Nanobody Replacements Against a Putative Homing Endonuclease

The target was a putative homing endonuclease from a viral metagenome.

Target sequence: MEDNDFNSWLAGFWEGEGCISKRKNGTGYVVRISQSLCPGRNVEEMMKKIKNIFGGNITEMKYEKYKTSLLWSIGNRRDVLKFIDTIYLYCQFRNKQLAEALIHYKKYSKYNVYPKRKKEKKIICKDMSNVWEYIRQLIYA

Starting nanobody, numbered sequentially along the chain shown: QVQLVESGGALVQPGGSLRLSCAASGFTFGLYTMRWYRQAPGKEREWVAGMSGPFGRTSYEDSVKGRFTISRDDARNTVYLQMNSLKPEDTAVYYCNVYYEENYWGQGTQVTVSS

Backbone model:
């Protein structure tokens, strides 16, 4: 939006270094980017910039035979949808993985179908003629 | 089988307007980014505009900003390019594009801006 160069770069970076996967319990998706720390690279600054924009967590990953890596991740609906909205126009190769997450969250925008704790009724989203506009309102309202 | 069919190319005078259409089939249109490219004689094909399916985000090449508008009608599986304030340098074959596992292109439609 304001920085098409950054969003285009982020899309390429995520396509090369990241992933999106469904949670084991089926309730949503997690977006991740991982990159090794290397002398002379601003990996920490880059990860902090991404976290500042999209939220989430940065985790340090240490392995005996490998360089330390940083892992940035987000998993709540709003943050994941905002991230997808930011990069989708610029993605070249992995739109199918992003689309699977969008289909999942579009389904939930019509109803809330996970009764974790019983109260007598489920929360049901109203039917909307333009589901993408509803999702944008959820992200940016 | 992915198919893209452009239409609406014509000869117009400078300052005129033209609306291109691209009818799409063979994929879930509403989930994919649609793009317009153009190729003038002797030049490389260049990106003009794009519009995401989800969220409806748009982006434009600098020389067409404010003059061209991309839009889509998901019910008709059609993407449009409204071109206003046309200039001779807009003369080109205009192509519709989608990436669906690989790049697909239409056959193109000729736009000529000349007195």
């Amino acid at each position: 939006m304001e920085d098409n160069d950054f969003n285009s770069w982020l899309a390429g970076f995520w396509e090369g270094e990241g992933c999106i996967s469904k949670r084991k319990n089926g309730t949503g998706y997690v977006v991740r980017i991982s990159q090794s720390l290397c002398p002379g690279r601003n990996v920490e600054e880059m990860m902090k910039k991404i976290k500042n924009i999209f939220g989430g967590n940065i985790t340090e990953m240490k392995y005996e035979k490998y360089k330390t890596s940083l892992l940035w991740s987000i998993g709540n609906r709003r943050d994941v949808l905002k991230f997808i909205d930011t990069i989708y126009l610029y993605c070249q190769f992995r739109n199918k993985q992003l689309a699977e997450a969008l289909i999942h969250y579009k389904k939930y925008s019509k109803y809330n179908v996970y009764p974790k704790r019983k109260k007598e009724k489920k929360i049901i989203c109203k039917d909307m003629s333009n589901v993408w506009e509803y999702i944008r309102q959820l992200i940016y309202a | 089988q992915v198919q893209l069919v452009e239409s609406g190319g014509a000869l117009v005078q400078p300052g005129g307007s033209l609306r291109l259409s691209c009818a799409a089939s063979g994929f879930t249109f509403g989930l994919y980014t649609m793009r317009w490219y153009r190729q003038a004689p002797g030049k490389e094909r260049e990106w003009v505009a794009g519009m995401s399916g989800p969220f409806g985000r748009t982006s434009y090449e600098d020389s067409v900003k404010g003059r061209f508008t991309i839009s889509r009608d998901d019910a008709r599986n059609t993407v449009y390019l409204q071109m206003n304030s046309l200039k001779p340098e807009d003369t080109a074959v205009y192509y519709c594009n989608v990436y669906y596992e690989e790049n697909y292109w239409g056959q193109g439609t000729q736009v000529t801006v000349s007195s």

All structures and binding effects described here were computed by structure prediction; none was measured in a laboratory.

Variant 1. The replacement was T28I, in the first binding loop (CDR1) of the starting design, which served as the first current lead. Thr28 of the binder had no lasting contact with the target. There was reason to expect that T28I would make binding to the target weaker, by a plain margin in the predictions, so Thr28 was kept. The model did not settle on a dependable placement for the variant, and since Thr28 had touched nothing, the contacts do not explain the loss.

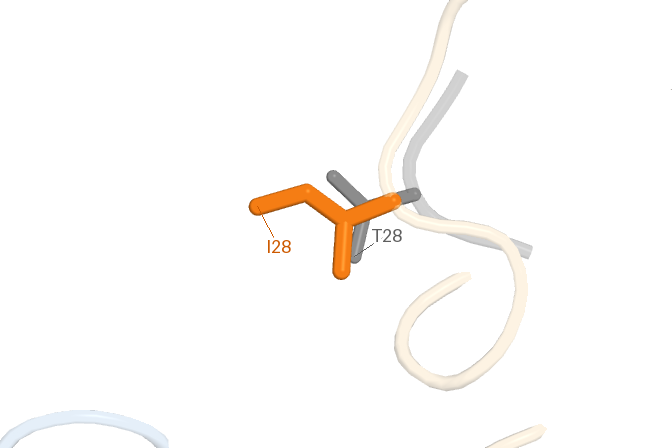
Close-up of T28I, with the old side chain in gray and the new one in orange; no target residue, which would be blue, is close enough to be drawn. Throughout, dashed lines are the polar contacts of just the one model drawn; only those that persist from model to model count as bonds in the text.

Variant 2. The replacement was Y99N, in the third binding loop (CDR3). The binder's Tyr99 had rested against Gln92 and Phe93 of the target. Against the current lead, Y99N was predicted to leave the nanobody a better binder, and it was carried forward. The side chain of Asn99 hydrogen-bonded to the backbone of target Gln92, and Asn99 also bonded to target Asn95 through both its backbone and its side chain. Binder Tyr32 came into contact with Asn95 as well. A likely reason is that a small polar side chain suits this polar stretch of the target.

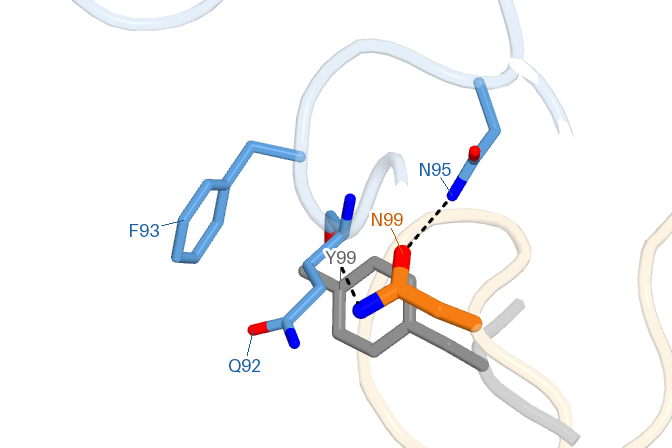
Close-up of Y99N, with target residues Gln92, Phe93 and Asn95.

Variant 3. The replacement was R57M, in the second binding loop (CDR2). The binder's Arg57 had formed a salt bridge with target Asp85 and touched Leu89, although it also sat near the like-charged Arg136. Record for R57M. Predicted outcome: a large loss of affinity. Arg57 stayed in the lead. No reliable placement emerged, so the contacts of Met57 cannot be described. The probable cause is the lost positive charge, since methionine cannot pair with Asp85.

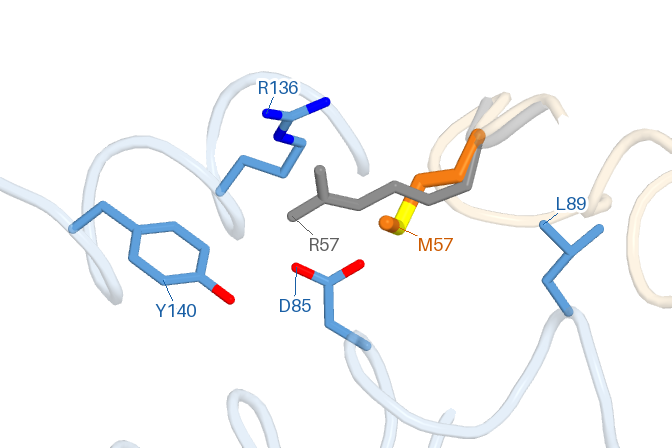
Close-up of R57M, laid onto the earlier design's pose, with target residues Asp85, Leu89, Arg136 and Tyr140.

Variant 4. The replacement was T58L, also in CDR2, where the binder's Thr58 only grazed target Leu89. Taken on its own, T58L appeared to be binding-neutral in the predictions, and the lead kept Thr58. Leu58 grazed Leu89 just as lightly. Elsewhere, binder Asn99 lost its hydrogen bonds to Asn95 but gained contact with Gln92, while binder Glu101 gained contact with Lys96. The larger greasy side chain probably changed little because it found no new surface to cover.

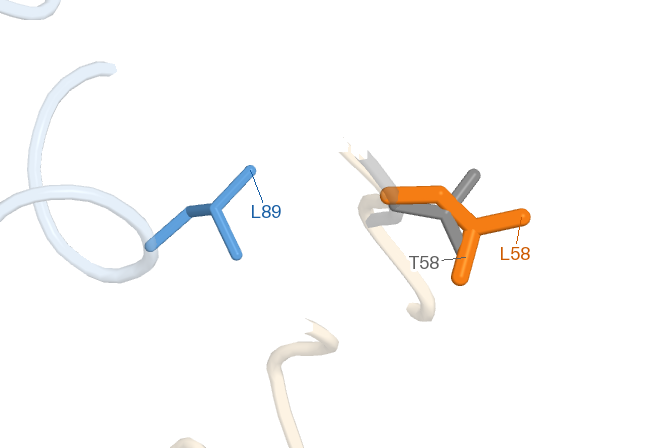
Close-up of T58L, with target residue Leu89.

Variant 5. The replacement was F55G, in CDR2. The binder's Phe55 had lain against Asp85, Leu102, Arg136 and Ile139 of the target. In terms of binding the target, F55G was predicted to make the nanobody inferior to the current lead, so Phe55 remained. Gly55 made only a faint contact with Arg136, and neighboring Pro54 of the binder lost Tyr88 and Leu102. Glycine has no side chain to fill the space of the ring, which probably accounts for much of the loss.

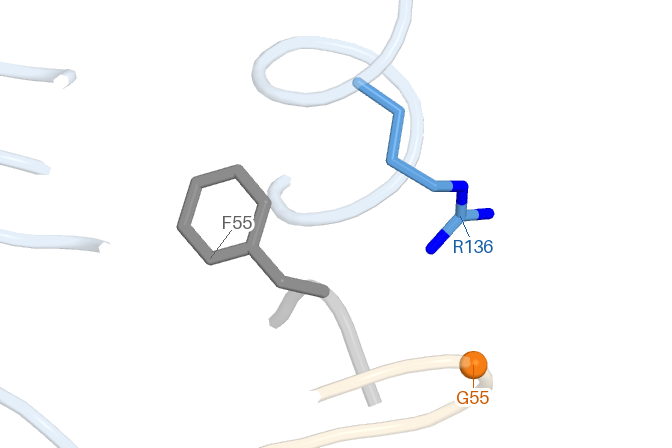
Close-up of F55G, with the old binder laid onto the new pose and target residue Arg136.

Variant 6. The replacement was R35Q, in CDR1. The side chain of the binder's Arg35 had hydrogen-bonded to the backbone of target Leu89 and Cys91. There was reason to expect that R35Q would make binding to the target much weaker, according to the predictions, and Arg35 was retained. Gln35 held no lasting contact with the target. Binder Arg57 gained further contact with Asp85, but this evidently did not compensate. Glutamine is shorter than arginine and uncharged, so it probably could not replace those bonds.

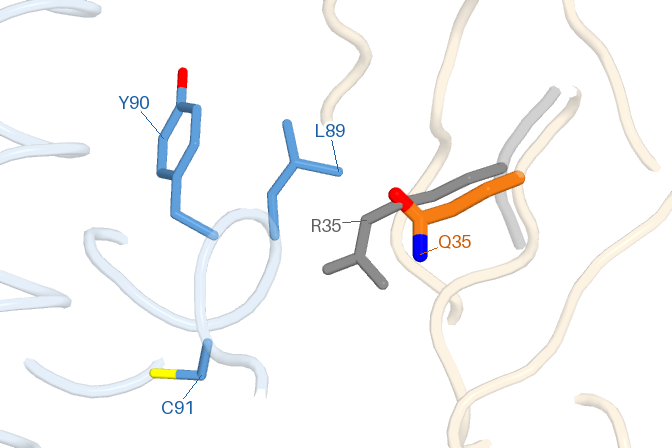
Close-up of R35Q, with target residues Leu89, Tyr90 and Cys91.

Variant 7. The replacement was F55Y, returning to CDR2. Phe55 of the binder still touched Asp85, Leu102, Arg136 and Ile139 of the target. Against the current lead, F55Y was predicted to leave the nanobody a far poorer binder, and Phe55 stayed. The model gave no trustworthy placement, so no new contacts can be listed. Tyrosine keeps the aromatic ring but adds a polar hydroxyl, which may be poorly tolerated beside greasy residues such as Leu102 and Ile139.

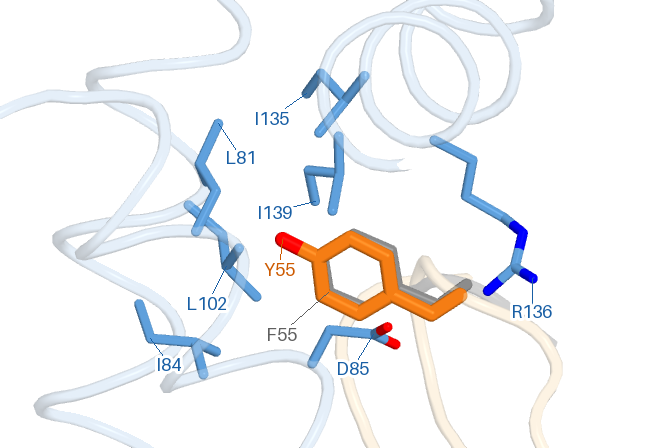
Close-up of F55Y, with target residues Leu81, Ile84, Asp85, Leu102, Ile135, Arg136 and Ile139.

Variant 8. The replacement was L31F, in CDR1. The binder's Leu31 had touched Ile103 and Trp132 of the target, and its backbone had hydrogen-bonded to Tyr88. Record for L31F. Predicted outcome: a gain of affinity. It was carried forward, joining Y99N in the lead. Phe31 kept all of those contacts and added Leu102 and Lys106. A few other contacts shifted: binder Phe55 reached Trp132, for example, while binder Ser52 lost Leu89. The larger aromatic side chain probably helped by covering more of this mostly greasy surface.

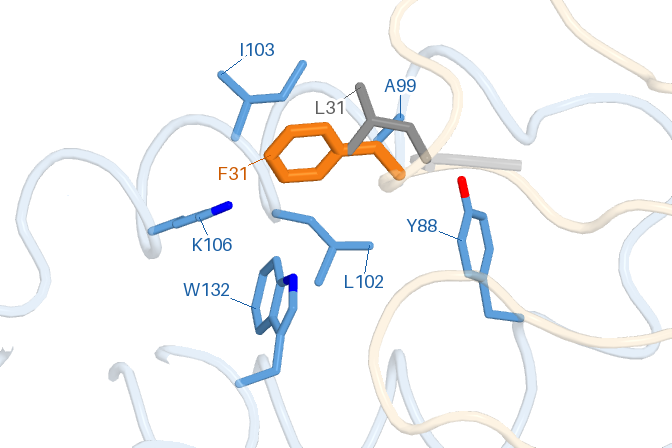
Close-up of L31F, with target residues Tyr88, Ala99, Leu102, Ile103, Lys106 and Trp132.

Variant 9. The replacement was T33S, in CDR1, where the binder's Thr33 rested against target Leu89. Taken on its own, T33S appeared to disfavor binding strongly in the predictions, and Thr33 was kept. Ser33 still touched Leu89. Nearby, however, binder residues Tyr32 and Tyr100 lost contact with Lys96, and binder Ser59 lost Leu89. Serine is smaller by one methyl group, which may have loosened the fit, but the contacts do not fully explain so large a drop.

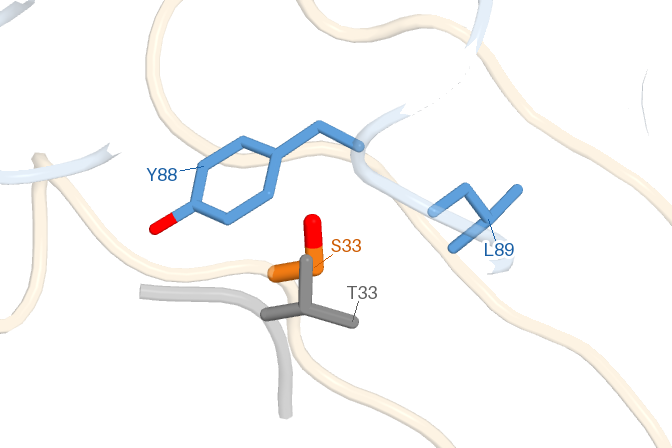
Close-up of T33S, with target residues Tyr88 and Leu89.

Variant 10. The replacement was R57Y, in CDR2. Arg57 of the binder still paired with target Asp85 and still lay near Arg136. In terms of binding the target, R57Y was predicted to make the nanobody far inferior to the current lead, which kept its arginine. Again the model offered no firm placement. Tyrosine, like the methionine tried earlier, carries no positive charge to set against Asp85, and that is the likeliest common cause.

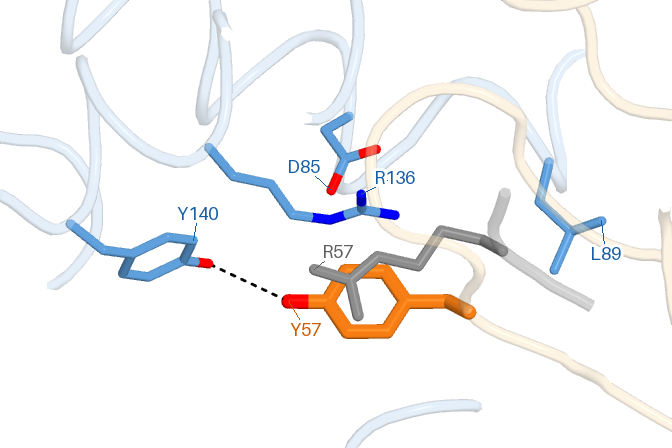
Close-up of R57Y, with target residues Asp85, Leu89, Arg136 and Tyr140.

Variant 11. The replacement was S59P, at the end of CDR2, where the binder's Ser59 touched target Leu89. There was reason to expect that S59P would make binding to the target much weaker, as modelled, and Ser59 was retained. Pro59 kept the contact with Leu89, and binder Arg57 even gained contacts with Asp85. Yet binder Arg35 lost its hydrogen bond to the backbone of Cys91, and binder Tyr100 lost Lys96. These losses may have contributed, though they do not clearly account for the size of the effect.

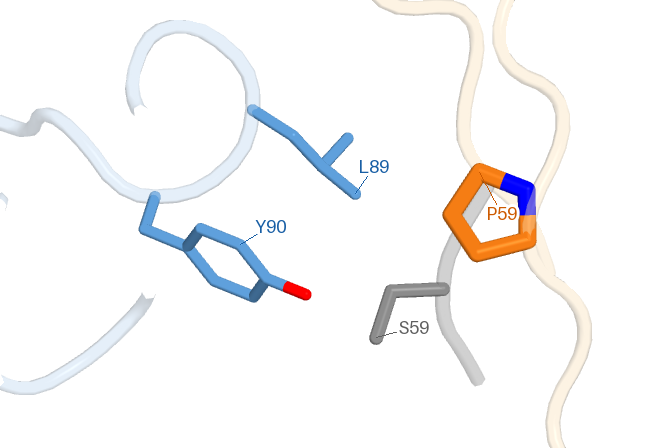
Close-up of S59P, with target residues Leu89 and Tyr90.

Variant 12. The replacement was G30S, in CDR1, where the binder's Gly30 made no lasting contact with the target. Against the current lead, G30S was predicted to leave the nanobody an essentially unchanged binder, and Gly30 stayed. Ser30 made no lasting contact either. The simplest reading is that this position lies outside the interface, so a small polar side chain had nothing to act on.

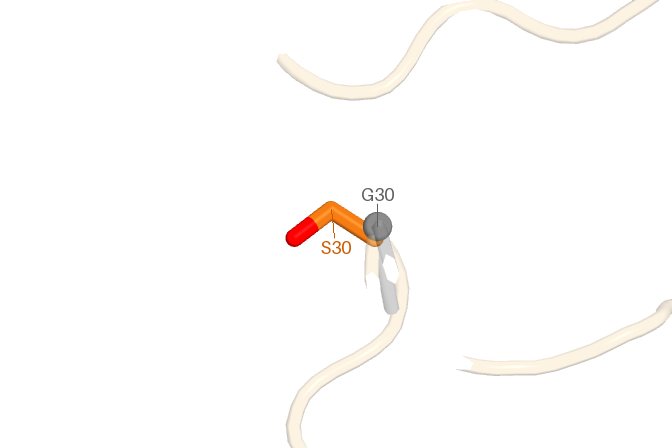
Close-up of G30S; no target residue is close enough to be drawn.

Variant 13. The replacement was P54L, in CDR2. The binder's Pro54 had touched Tyr88, Leu102 and Trp132 of the target. Record for P54L. Predicted outcome: a large loss of affinity. Pro54 was kept. The model reached no dependable placement, so there are no new contacts to compare. Both side chains are greasy, so greasiness alone does not seem to be enough here; the difference in size and shape may matter.

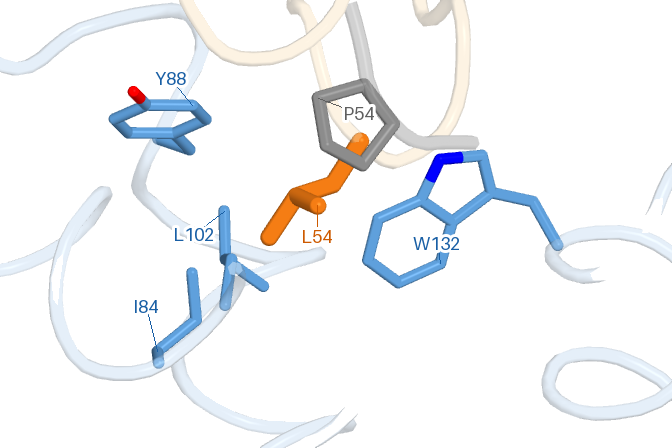
Close-up of P54L, laid onto the earlier design's pose, with target residues Ile84, Tyr88, Leu102 and Trp132.

Variant 14. The replacement was M51H, in CDR2, where the binder's Met51 had only a marginal contact with target Leu89. Taken on its own, M51H appeared to favor binding in the predictions, and it was carried forward alongside Y99N and L31F. His51 touched Leu89 no more firmly than before. Around it, the side chain of binder Thr33 gained a hydrogen bond to the backbone of Tyr88, binder Ser52 regained Leu89, and binder Phe55 exchanged Ile139 for Ile84. The benefit therefore looks indirect, and the contacts do not show how histidine produced it.

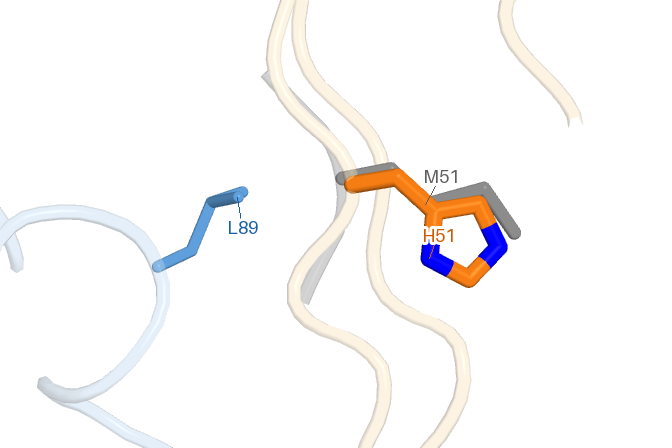
Close-up of M51H, with target residue Leu89.

Variant 15. The replacement was F55V, in CDR2. The binder's Phe55 now touched Ile84, Asp85, Leu102 and Arg136 of the target, and its backbone hydrogen-bonded to Arg136. In terms of binding the target, F55V was predicted to make the nanobody far inferior to the current lead, so Phe55 remained. Val55 kept Asp85, Arg136 and the backbone bond but lost Ile84 and Leu102. Valine is greasy but much smaller than phenylalanine, and probably could not cover the same surface.

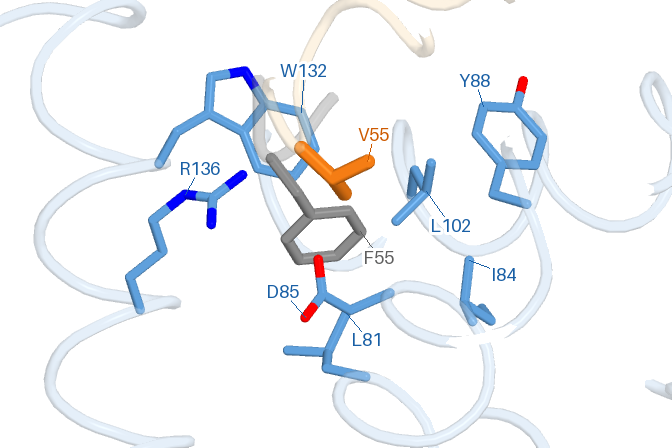
Close-up of F55V, with target residues Leu81, Ile84, Asp85, Tyr88, Leu102, Trp132 and Arg136.

Variant 16. The replacement was N99F, in CDR3. The side chain of the binder's Asn99 had hydrogen-bonded to the backbone of target Gln92 and Asn95, and the residue had also touched Phe93. There was reason to expect that N99F would make binding to the target weaker, a plain loss in the predictions, and Asn99 was kept. Phe99 still touched Gln92 and Phe93 but formed no hydrogen bonds. Its side chain cannot form them in the way asparagine's does, which probably explains part of the loss.

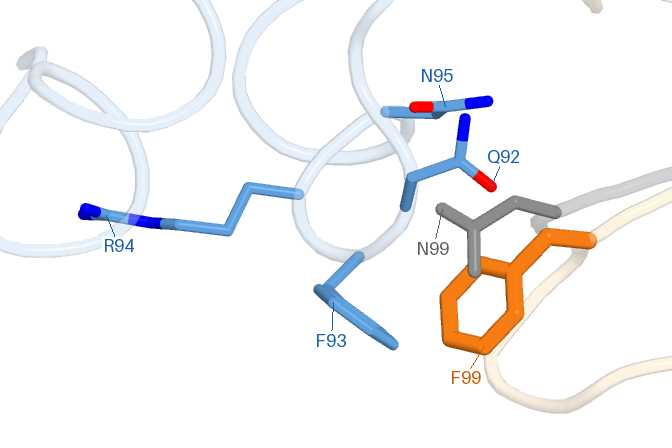
Close-up of N99F, with target residues Gln92, Phe93, Arg94 and Asn95.

Variant 17. The replacement was E101Y, in CDR3, where the binder's Glu101 formed a salt bridge with target Lys96. Against the current lead, E101Y was predicted to leave the nanobody an essentially unchanged binder, and Glu101 was retained. Tyr101 lay against Lys96 instead. The new contact may have made up for the lost charge pairing.

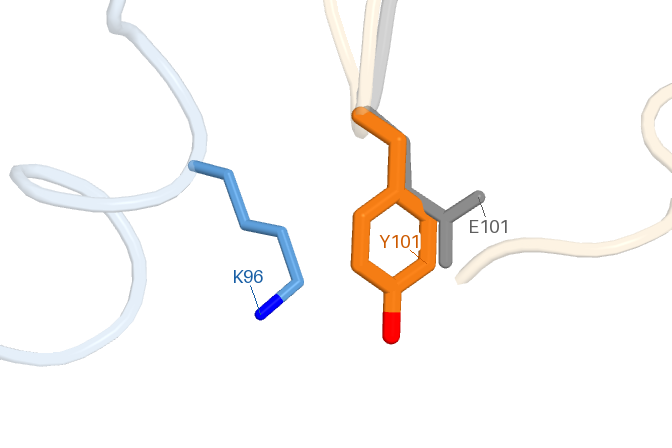
Close-up of E101Y, with target residue Lys96.

Variant 18. The replacement was T33R, in CDR1. The side chain of the binder's Thr33 had hydrogen-bonded to the backbone of target Tyr88, and the residue had touched Leu89. Record for T33R. Predicted outcome: a large loss of affinity. Thr33 stayed. Arg33 in fact gained hydrogen bonds, to the backbone of Leu89 and Cys91 and to Asn95. Meanwhile, binder Tyr32 lost Asn95, binder Phe55 lost Ile84, and binder Asn99 lost its contact with Gln92. The much larger side chain may have disturbed its neighbors, which would outweigh its own new bonds.

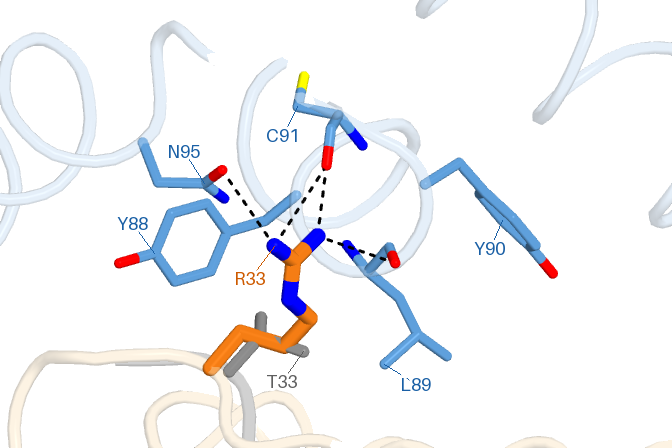
Close-up of T33R, with target residues Tyr88, Leu89, Tyr90, Cys91 and Asn95.

The best design overall was the starting nanobody with Y99N, L31F and M51H, and it was predicted to bind far better than the start.

Final design: QVQLVESGGALVQPGGSLRLSCAASGFTFGFYTMRWYRQAPGKEREWVAGHSGPFGRTSYEDSVKGRFTISRDDARNTVYLQMNSLKPEDTAVYYCNVNYEENYWGQGTQVTVSS

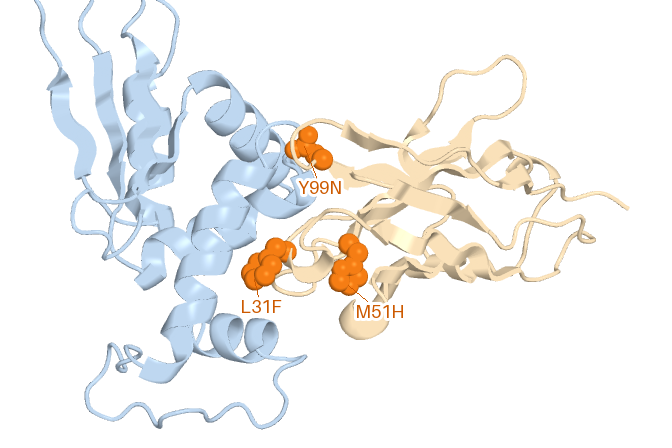
The whole final complex, with the target in pale blue, the binder in pale orange, and the side chains that differ from the start as orange spheres.

What this target wants from a binder

The predictions favor a binder that covers the greasy patch around Leu102, Ile103 and Trp132 of the target. At binder position 55 they favor phenylalanine: glycine and valine were too small, and tyrosine, though similar in size, also fared badly. At position 31 a large aromatic side chain was favored over leucine. Proline was favored at position 54, where leucine was a poor substitute.

Charge and polarity matter around this patch. An arginine at position 57 should be kept opposite target Asp85, since both uncharged replacements were predicted to be much worse. Arg35 should also be kept, for its bonds to the target backbone at Leu89 and Cys91. At position 99 a small polar residue, asparagine, was favored over either aromatic tried, as it can hydrogen-bond near Gln92 and Asn95.

Some positions call for caution. Threonine at 33 was favored over both a smaller and a much larger residue, and serine at 59 over proline. Histidine at 51 was favored for reasons the contacts leave open, and isoleucine at 28 is best avoided, also without a clear explanation. Positions 30 and 58 tolerated the single change tried at each, as did 101, where either a charge pair or an aromatic contact with Lys96 seemed to serve.